A lone arginine stood on a loop at the edge of a broad, oily patch, its positive charge a sharp contrast to the valines, leucines and phenylalanines on the nearby strands. This was the binding site on the target, an outer membrane protein beta-barrel domain-containing protein from Bacteroidales.

The target sequence: MAAFVLTNVNAQEKYKPEAMTVSTELNYSPGGASDGGFTLPEYGAKVRLHLNENMAVRLKLGLNTNSTKTTTFTENGDTKIESYDRTSQTTFSIMPGFEYHFTKYERISPYVGGEIGLLTRMQKGKQDNSESDDRTETKRPGLGFGVNVFTGVDVYLCKGLYLGFELGLGYESMNTQRGTTTIVSGSTTNENKGNQATLESAFGFHATPSLRVGWCF

The starting design, a 64-residue minibinder that laid two helices against the site: MLELIMEYLEKQVEMAERFIERLERALDSGGSPKEVAELIAEFFMEMHNNSMQFFAELREEAAR

This is the structural model for those sequences.
Amino acid sequence: MAAFVLTNVNAQEKYKPEAMTVSTELNYSPGGASDGGFTLPEYGAKVRLHLNENMAVRLKLGLNTNSTKTTTFTENGDTKIESYDRTSQTTFSIMPGFEYHFTKYERISPYVGGEIGLLTRMQKGKQDNSESDDRTETKRPGLGFGVNVFTGVDVYLCKGLYLGFELGLGYESMNTQRGTTTIVSGSTTNENKGNQATLESAFGFHATPSLRVGWCF
Amino acid sequence: MLELIMEYLEKQVEMAERFIERLERALDSGGSPKEVAELIAEFFMEMHNNSMQFFAELREEAAR
């Protein structure tokens, strides 16, 4: 594939999109070790509208889900009880932004830019056990705000097809609301407001290596 | 500071230019898909390492 793509490229032709061209991109970030744990593989998508050779507007969509099940074993003589604690977190983001591309290069499009947007998150918990249908369920919705600046590079393999890398710096704030707690005990179900609300704020650089493949229409 | 950012961007472009040159040479000499995959992997490793070094340099500059 890469050999075919490059042999069809003419250095005299434009590699980069013309004004008012749309490009779409898929992102893959392989998981790896980080401080205190592993990161899981992530997938994302981005759409750009190239306003001209220097400027593009973009929309980045992200969806991440993490879940954990902890089983606690309690054995007392002949009695065996398994207690389950399940937690999950799903985050969706939509990040409109702007890119400035430097035009000095024919096949390489380095860029800087910024994006701002909204994040929504749902935290869910479930606690049950092996002896009964009793359970406790929690749902905690969250709404957040993010601001990122970034720099990246697109390397065009042929007209309209590129590989890329991006590095970002950002601020994120997420307000996770009280939500609800539902307790099922026998035939009785009680639903109450949760007892915690959480505000998280973070600022930092992150260098997530991402294999980005994109194409222009 | 501004000087560090400019150095980072220049290194990014240099690595991309070198990658393109190596890729074109490999394809002109009948390069295999394996050879191309290795060049792409090297490109990503170089970009990653440069970015981590840049991040380290920013932390040092902020601490002064």

Every structure and outcome here was predicted by computer, and none was measured in an experiment. A script chose the mutations and made each variant from the best binder so far, called the parent.

## Variant 1: M47Q

Met47, on the binder's second helix, rested against the target's Val153 and Phe165. As a result of M47Q, predicted affinity toward the target was lost. The variant could not be placed reliably on the target, leaving its contacts unknown. In this parent, a polar amide may have been a poor substitute for methionine beside two hydrophobic residues.

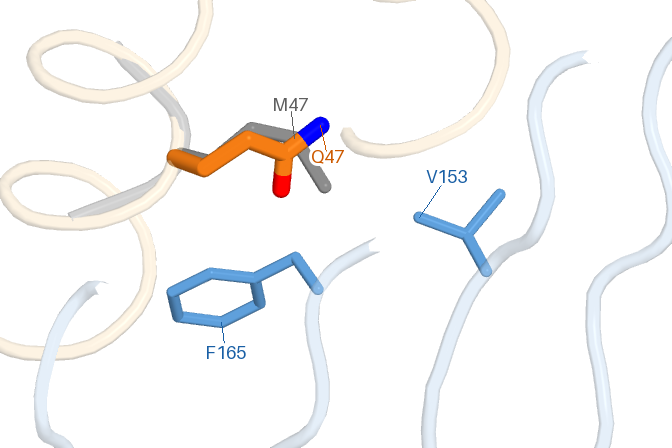
M47Q beside the target's Val153 and Phe165, with the old side chain gray, the new one orange and target residues blue. In every panel, a dashed line is a polar contact in that particular model; some don't hold up in repeat predictions, and the text doesn't count them.

## Variant 2: E17Y

Glu17, on the binder's first helix, leaned on the target's Ile108. As far as predicted binding went, E17Y was detrimental. No dependable binding arrangement emerged, so it was unclear whether the added bulk or the lost charge mattered more.

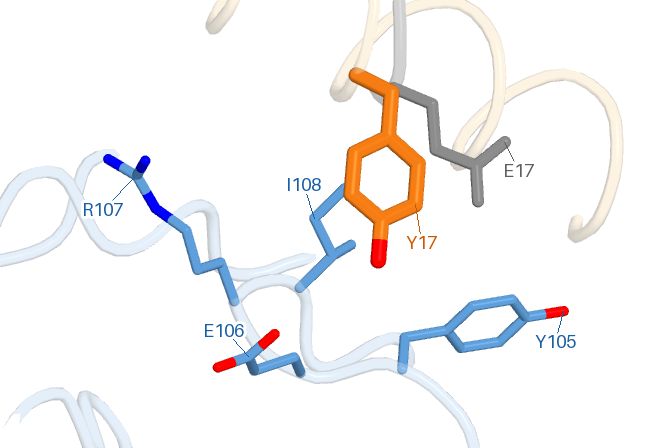
E17Y with the target's Tyr105, Glu106, Arg107 and Ile108.

## Variant 3: Y8W

The binder's Tyr8, early in the first helix, lay against the target's Thr151. Modelled in complex with the target, the Y8W variant was seemingly a weaker binder. Its position on the target was uncertain, though one possibility was that tryptophan's double ring needed more room than the spot offered.

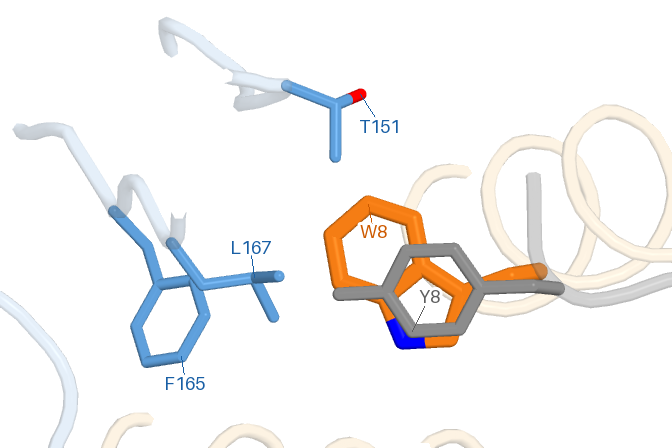
Y8W near the target's Thr151, Phe165 and Leu167.

## Variant 4: V13F and I40M

V13F and I40M changed one residue on each binder helix. Val13 had touched the target's Tyr105 and Pro110, and Ile40 the target's Leu163. The variant's predicted grip was far looser than before, and the complex was too uncertain to read. Both mutations kept their positions hydrophobic, which suggested a problem of shape, but either could have been responsible.

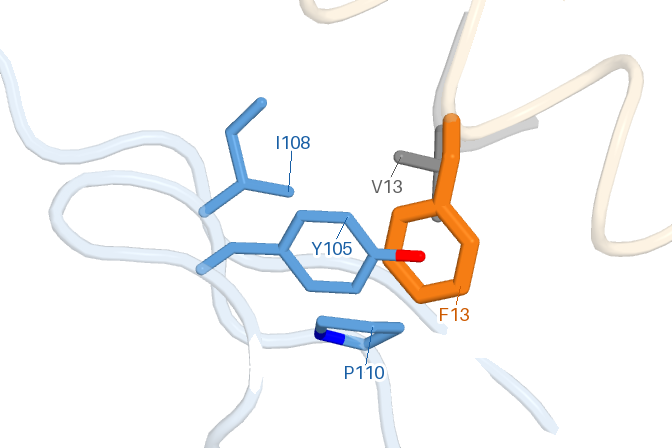
V13F, with the variant laid onto the parent's pose, beside the target's Tyr105, Ile108 and Pro110.

## Variant 5: V13I

V13I added a single carbon to the binder's valine facing the target's Tyr105 and Pro110. Computed affinity fell as a result. There was no trustworthy placement to inspect, but a loss from so conservative a mutation hinted that valine already filled the available space.

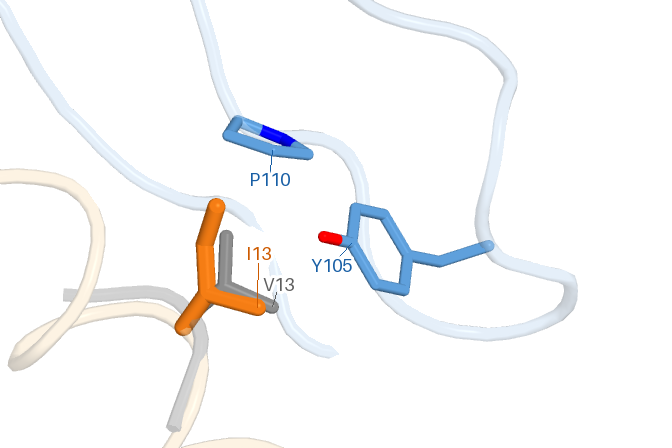
V13I next to the target's Tyr105 and Pro110.

## Variant 6: M47I

M47I put a branched side chain in place of the binder's methionine on the target's Val153 and Phe165. For predicted binding, the mutation was harmful, and the starting design remained the parent. The variant found no convincing seat on the target. Hydrophobicity alone was apparently not enough here, perhaps because isoleucine lacks the reach and flexibility of an unbranched chain.

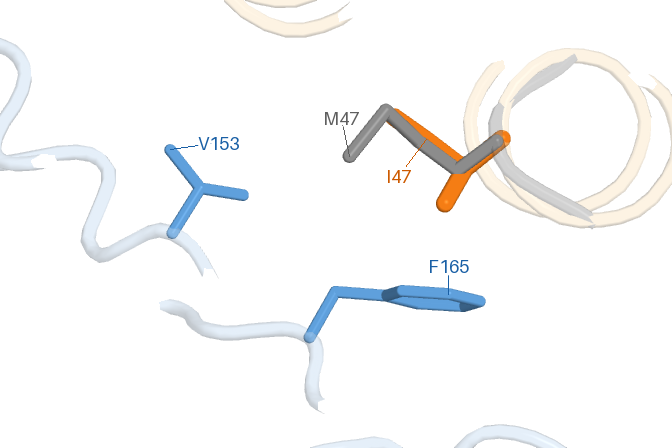
M47I with the target's Val153 and Phe165.

## Variant 7: F43Y

Phe43, on the binder's second helix, sat against the target's Val155. In the modelled complex, the F43Y variant appeared to be a stronger binder, and it became the parent. Tyr43 kept the same contact, so the contacts did not explain the gain. Tyrosine plausibly preserved the ring's packing while giving it a more polar edge.

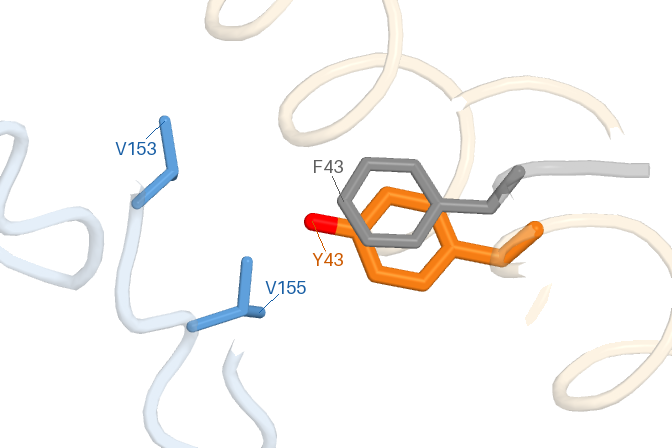
F43Y beside the target's Val153 and Val155.

## Variant 8: Y8Q and A62L

Y8Q replaced a binder ring that now touched the target's Thr151 and Leu167, while A62L enlarged a residue near the binder's end that had no lasting target contact. The variant's computed hold was looser than the parent's.

Leu62 reached the target's Phe205, but Gln8 only grazed the target's Leu167, and the binder's Met47 came away from the target's Val153. The lost packing may have outweighed the new contact, though neither mutation was tested alone.

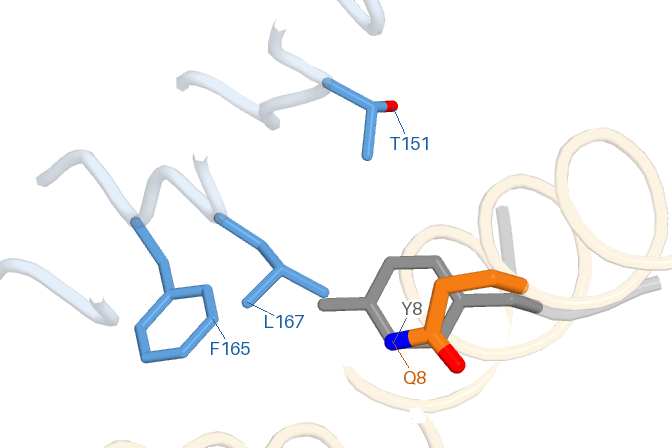
Y8Q with the target's Thr151, Phe165 and Leu167.

## Variant 9: L9I and I20L

L9I and I20L exchanged two first-helix residues for their isomers. Leu9 had rested on the target's Phe102, and Ile20 on its Arg107, Ile108 and Val155. As a result of the pair, predicted affinity was gained, and both joined F43Y in the new parent.

Ile9 lightly brushed the target's Phe102, Pro110, Val112 and Thr151, while Leu20 kept its predecessor's partners. With size and hydrophobicity essentially unchanged, altered branching probably improved the fit, but the credit could not be divided.

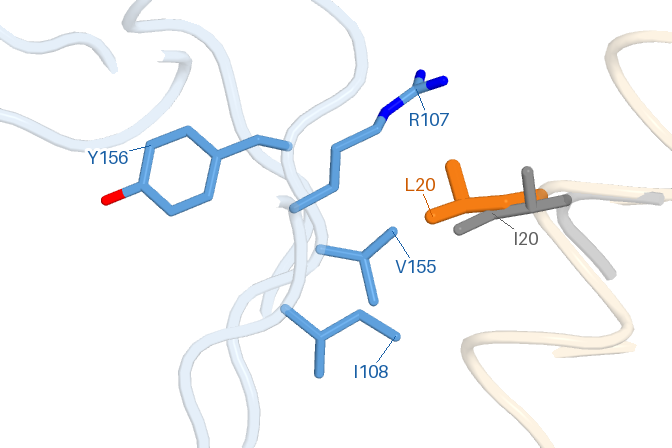
I20L among the target's Arg107, Ile108, Val155 and Tyr156.

## Variant 10: F44H

Phe44, on the binder's second helix, pressed against the target's Phe165 and Leu211. As far as modelled binding went, F44H was neutral, and it was not kept. His44 retained both partners and also met the target's Ser210, suggesting that a smaller, more polar ring could do much the same job.

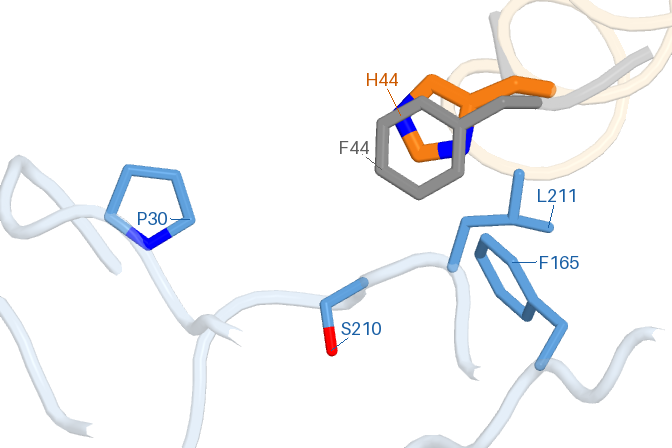
F44H near the target's Phe165, Ser210 and Leu211.

## Variant 11: M47Q

M47Q came up again, now in a parent carrying L9I, I20L and F43Y, where Met47 still lay on the target's Val153 and Phe165. Modelled with the target, the variant seemed no different as a binder, so methionine stayed.

Gln47 kept only the Phe165 contact. Elsewhere, the binder's Gln12 gained a hydrogen bond to the target's Thr151 and a contact with its Gly152, and the binder's Phe19 met the target's Leu157. These additions may have offset the loss. The cost of this mutation evidently depended on the parent.

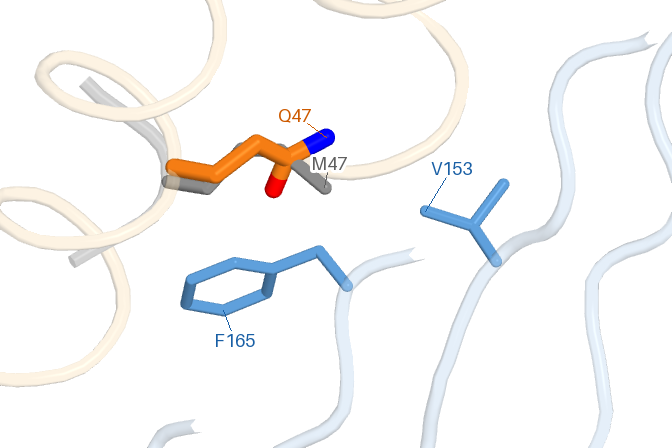
M47Q alongside the target's Val153 and Phe165.

## Variant 12: I9Y and M52R

I9Y put a ring where the binder's Ile9 had skimmed the target's Phe102, Pro110, Val112 and Thr151. M52R put a charge where the second helix had touched the target's Pro209. The variant's predicted grip was much looser than before.

Tyr9 lay against the target's Phe102, Val112 and Thr151 and hydrogen-bonded to that threonine, but the binder's Tyr8 lost its own contact there. Arg52 found no steady partner. Competition between the tyrosines, the loss of methionine's packing, or both could have outweighed the new bond.

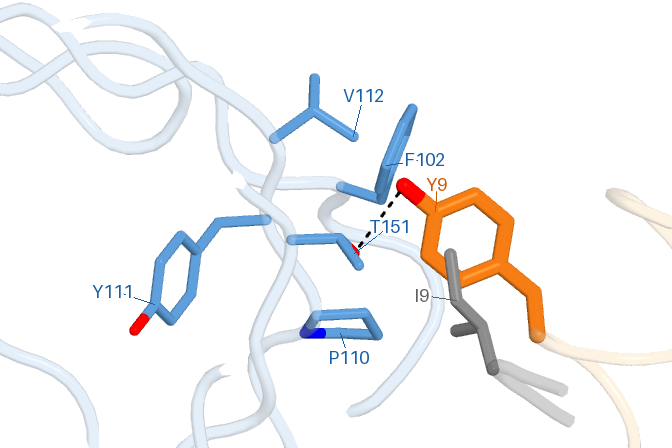
I9Y with the target's Phe102, Pro110, Val112 and Thr151.

## Variant 13: I9H

I9H changed only the binder's Ile9, with its light contacts on that same mostly nonpolar cluster. A large amount of predicted affinity was lost as a result. His9 touched just the target's Phe102. A flat, polar ring seemed ill suited to this spot, where even glancing contacts from an aliphatic side chain may have mattered.

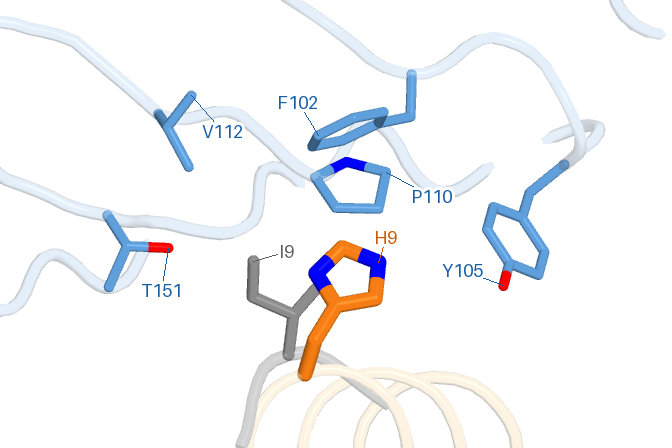
I9H beside the target's Phe102, Tyr105, Pro110, Val112 and Thr151.

## Variant 14: F55N

Phe55, late in the binder's second helix, lay over the target's Phe205 and Ala207. In terms of computed binding, F55N was neutral, and the parent stood. Asn55 kept Phe205 but not Ala207, while the binder's Phe19 picked up the target's Leu157. The large ring looked dispensable, although that added contact may have compensated.

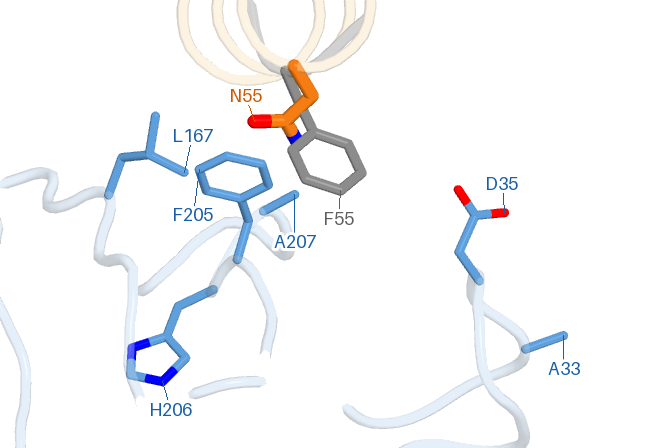
F55N near the target's Leu167, Phe205 and Ala207.

## Variant 15: V13Q and F55M

V13Q altered the binder's valine against the target's Tyr105, Ile108 and Pro110, and F55M its ring on the target's Phe205 and Ala207. In the modelled complex, this variant looked like a weaker binder.

Gln13 hydrogen-bonded to the target's Tyr105 and kept Pro110 but lost Ile108. Met55 added the target's Leu167 to the old contacts, while the binder's Met47 slipped off the target's Val153. A longer side chain at position 13 was a reasonable suspect, given V13I, but the pair did not isolate it.

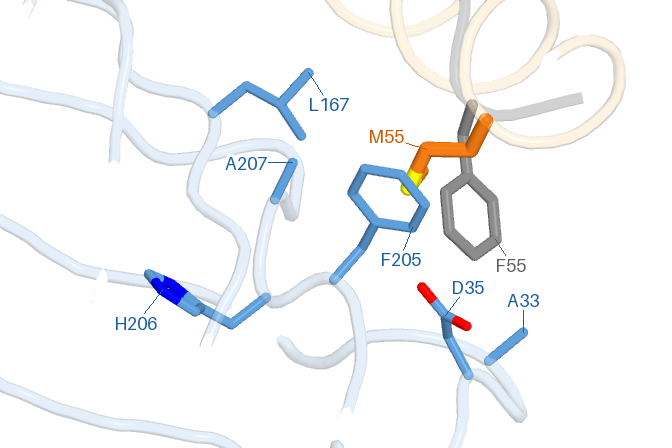
F55M with the target's Leu167, Phe205 and Ala207.

## Variant 16: L20Y and F55W

L20Y and F55W added bulk to both binder helices. Leu20 had touched the target's Arg107, Ile108 and Val155, and Phe55 its Phe205 and Ala207. The variant's grip was predicted to be looser than the parent's.

Tyr20 hydrogen-bonded to the target's Arg107 but gave up both hydrophobic partners, while Trp55 added the target's Leu169. The binder also lost Glu24's salt bridge to the target's Arg107 and Tyr43's contact with the target's Val155. Disruption around position 20 seemed the likelier cause, though tryptophan could have contributed.

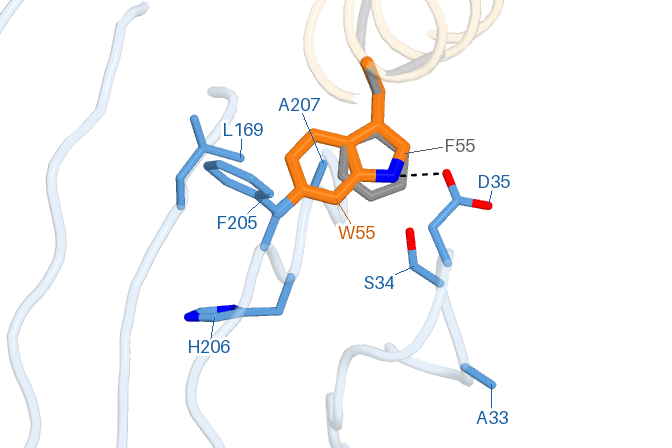
F55W beside the target's Leu169, Phe205 and Ala207.

## Variant 17: F55V

F55V shrank the binder's side chain on the target's Phe205 and Ala207. As a result, predicted affinity rose, and the mutation was kept. Val55 held on to Phe205 and traded Ala207 for the target's Leu167. A compact hydrophobic residue may have let the helix settle more comfortably, while offering nonpolar packing that asparagine could not.

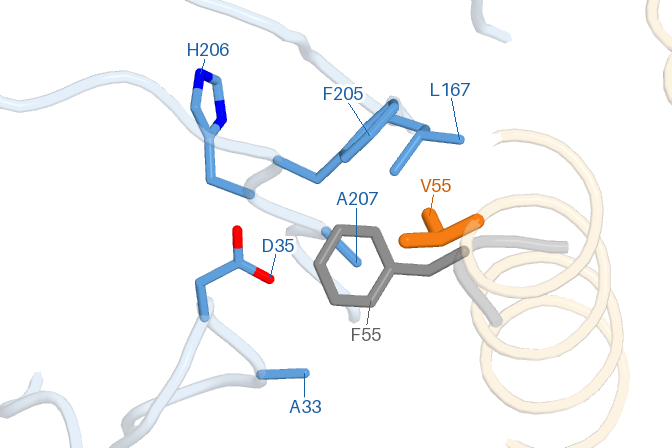
F55V next to the target's Leu167, Phe205 and Ala207.

## What the target wanted

The best design carried L9I, I20L, F43Y and F55V, and was predicted to bind far better than the starting one, with a confidently modelled interface.

Its sequence: MLELIMEYIEKQVEMAERFLERLERALDSGGSPKEVAELIAEYFMEMHNNSMQFVAELREEAAR

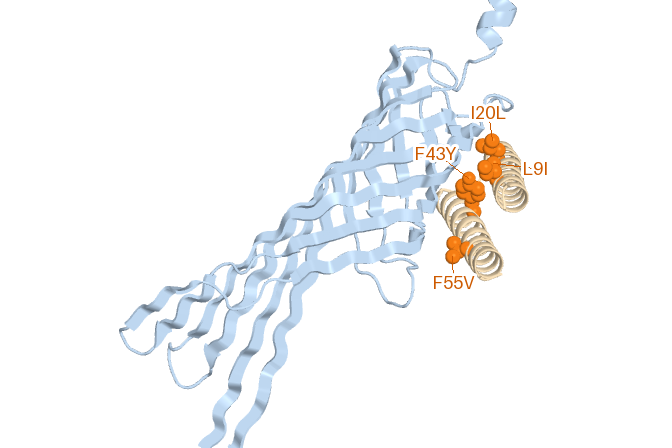
The whole final complex, with the target pale blue, the binder pale orange and the side chains that differ from the start as orange spheres.

The predictions favored a closely fitted, largely hydrophobic face. On the binder's first helix, that meant Tyr8 against the target's Thr151 and Leu167, an aliphatic residue at position 9, and a small valine at 13 against the target's Tyr105, Ile108 and Pro110. The binder's Phe19 and Leu20 covered the area around the target's Val155, with Ile9 and Leu20 favored as a pair.

On the second helix, they favored tyrosine at 43 over the target's Val155, a ring at 44 on its Phe165 and Leu211, flexible methionine at 47 across its Val153 and Phe165, and compact valine at 55 on its Leu167 and Phe205. The binder's Ile40, His48, Ser51, Phe54 and Leu58 filled out this face. Salt bridges flanked it, from the binder's Glu24 to the target's Arg107 and from the binder's Arg59 to the target's Asp35, though neither was tested by direct mutation.

The predictions argued against histidine at binder position 9, tryptophan at 8, isoleucine at 47, tyrosine at 17 and the larger residues tried at 13. Polar replacements were tolerated at 44, at 55 and, in one parent, at 47, but brought no gain. No variant that added a hydrogen bond while giving up packing improved predicted binding.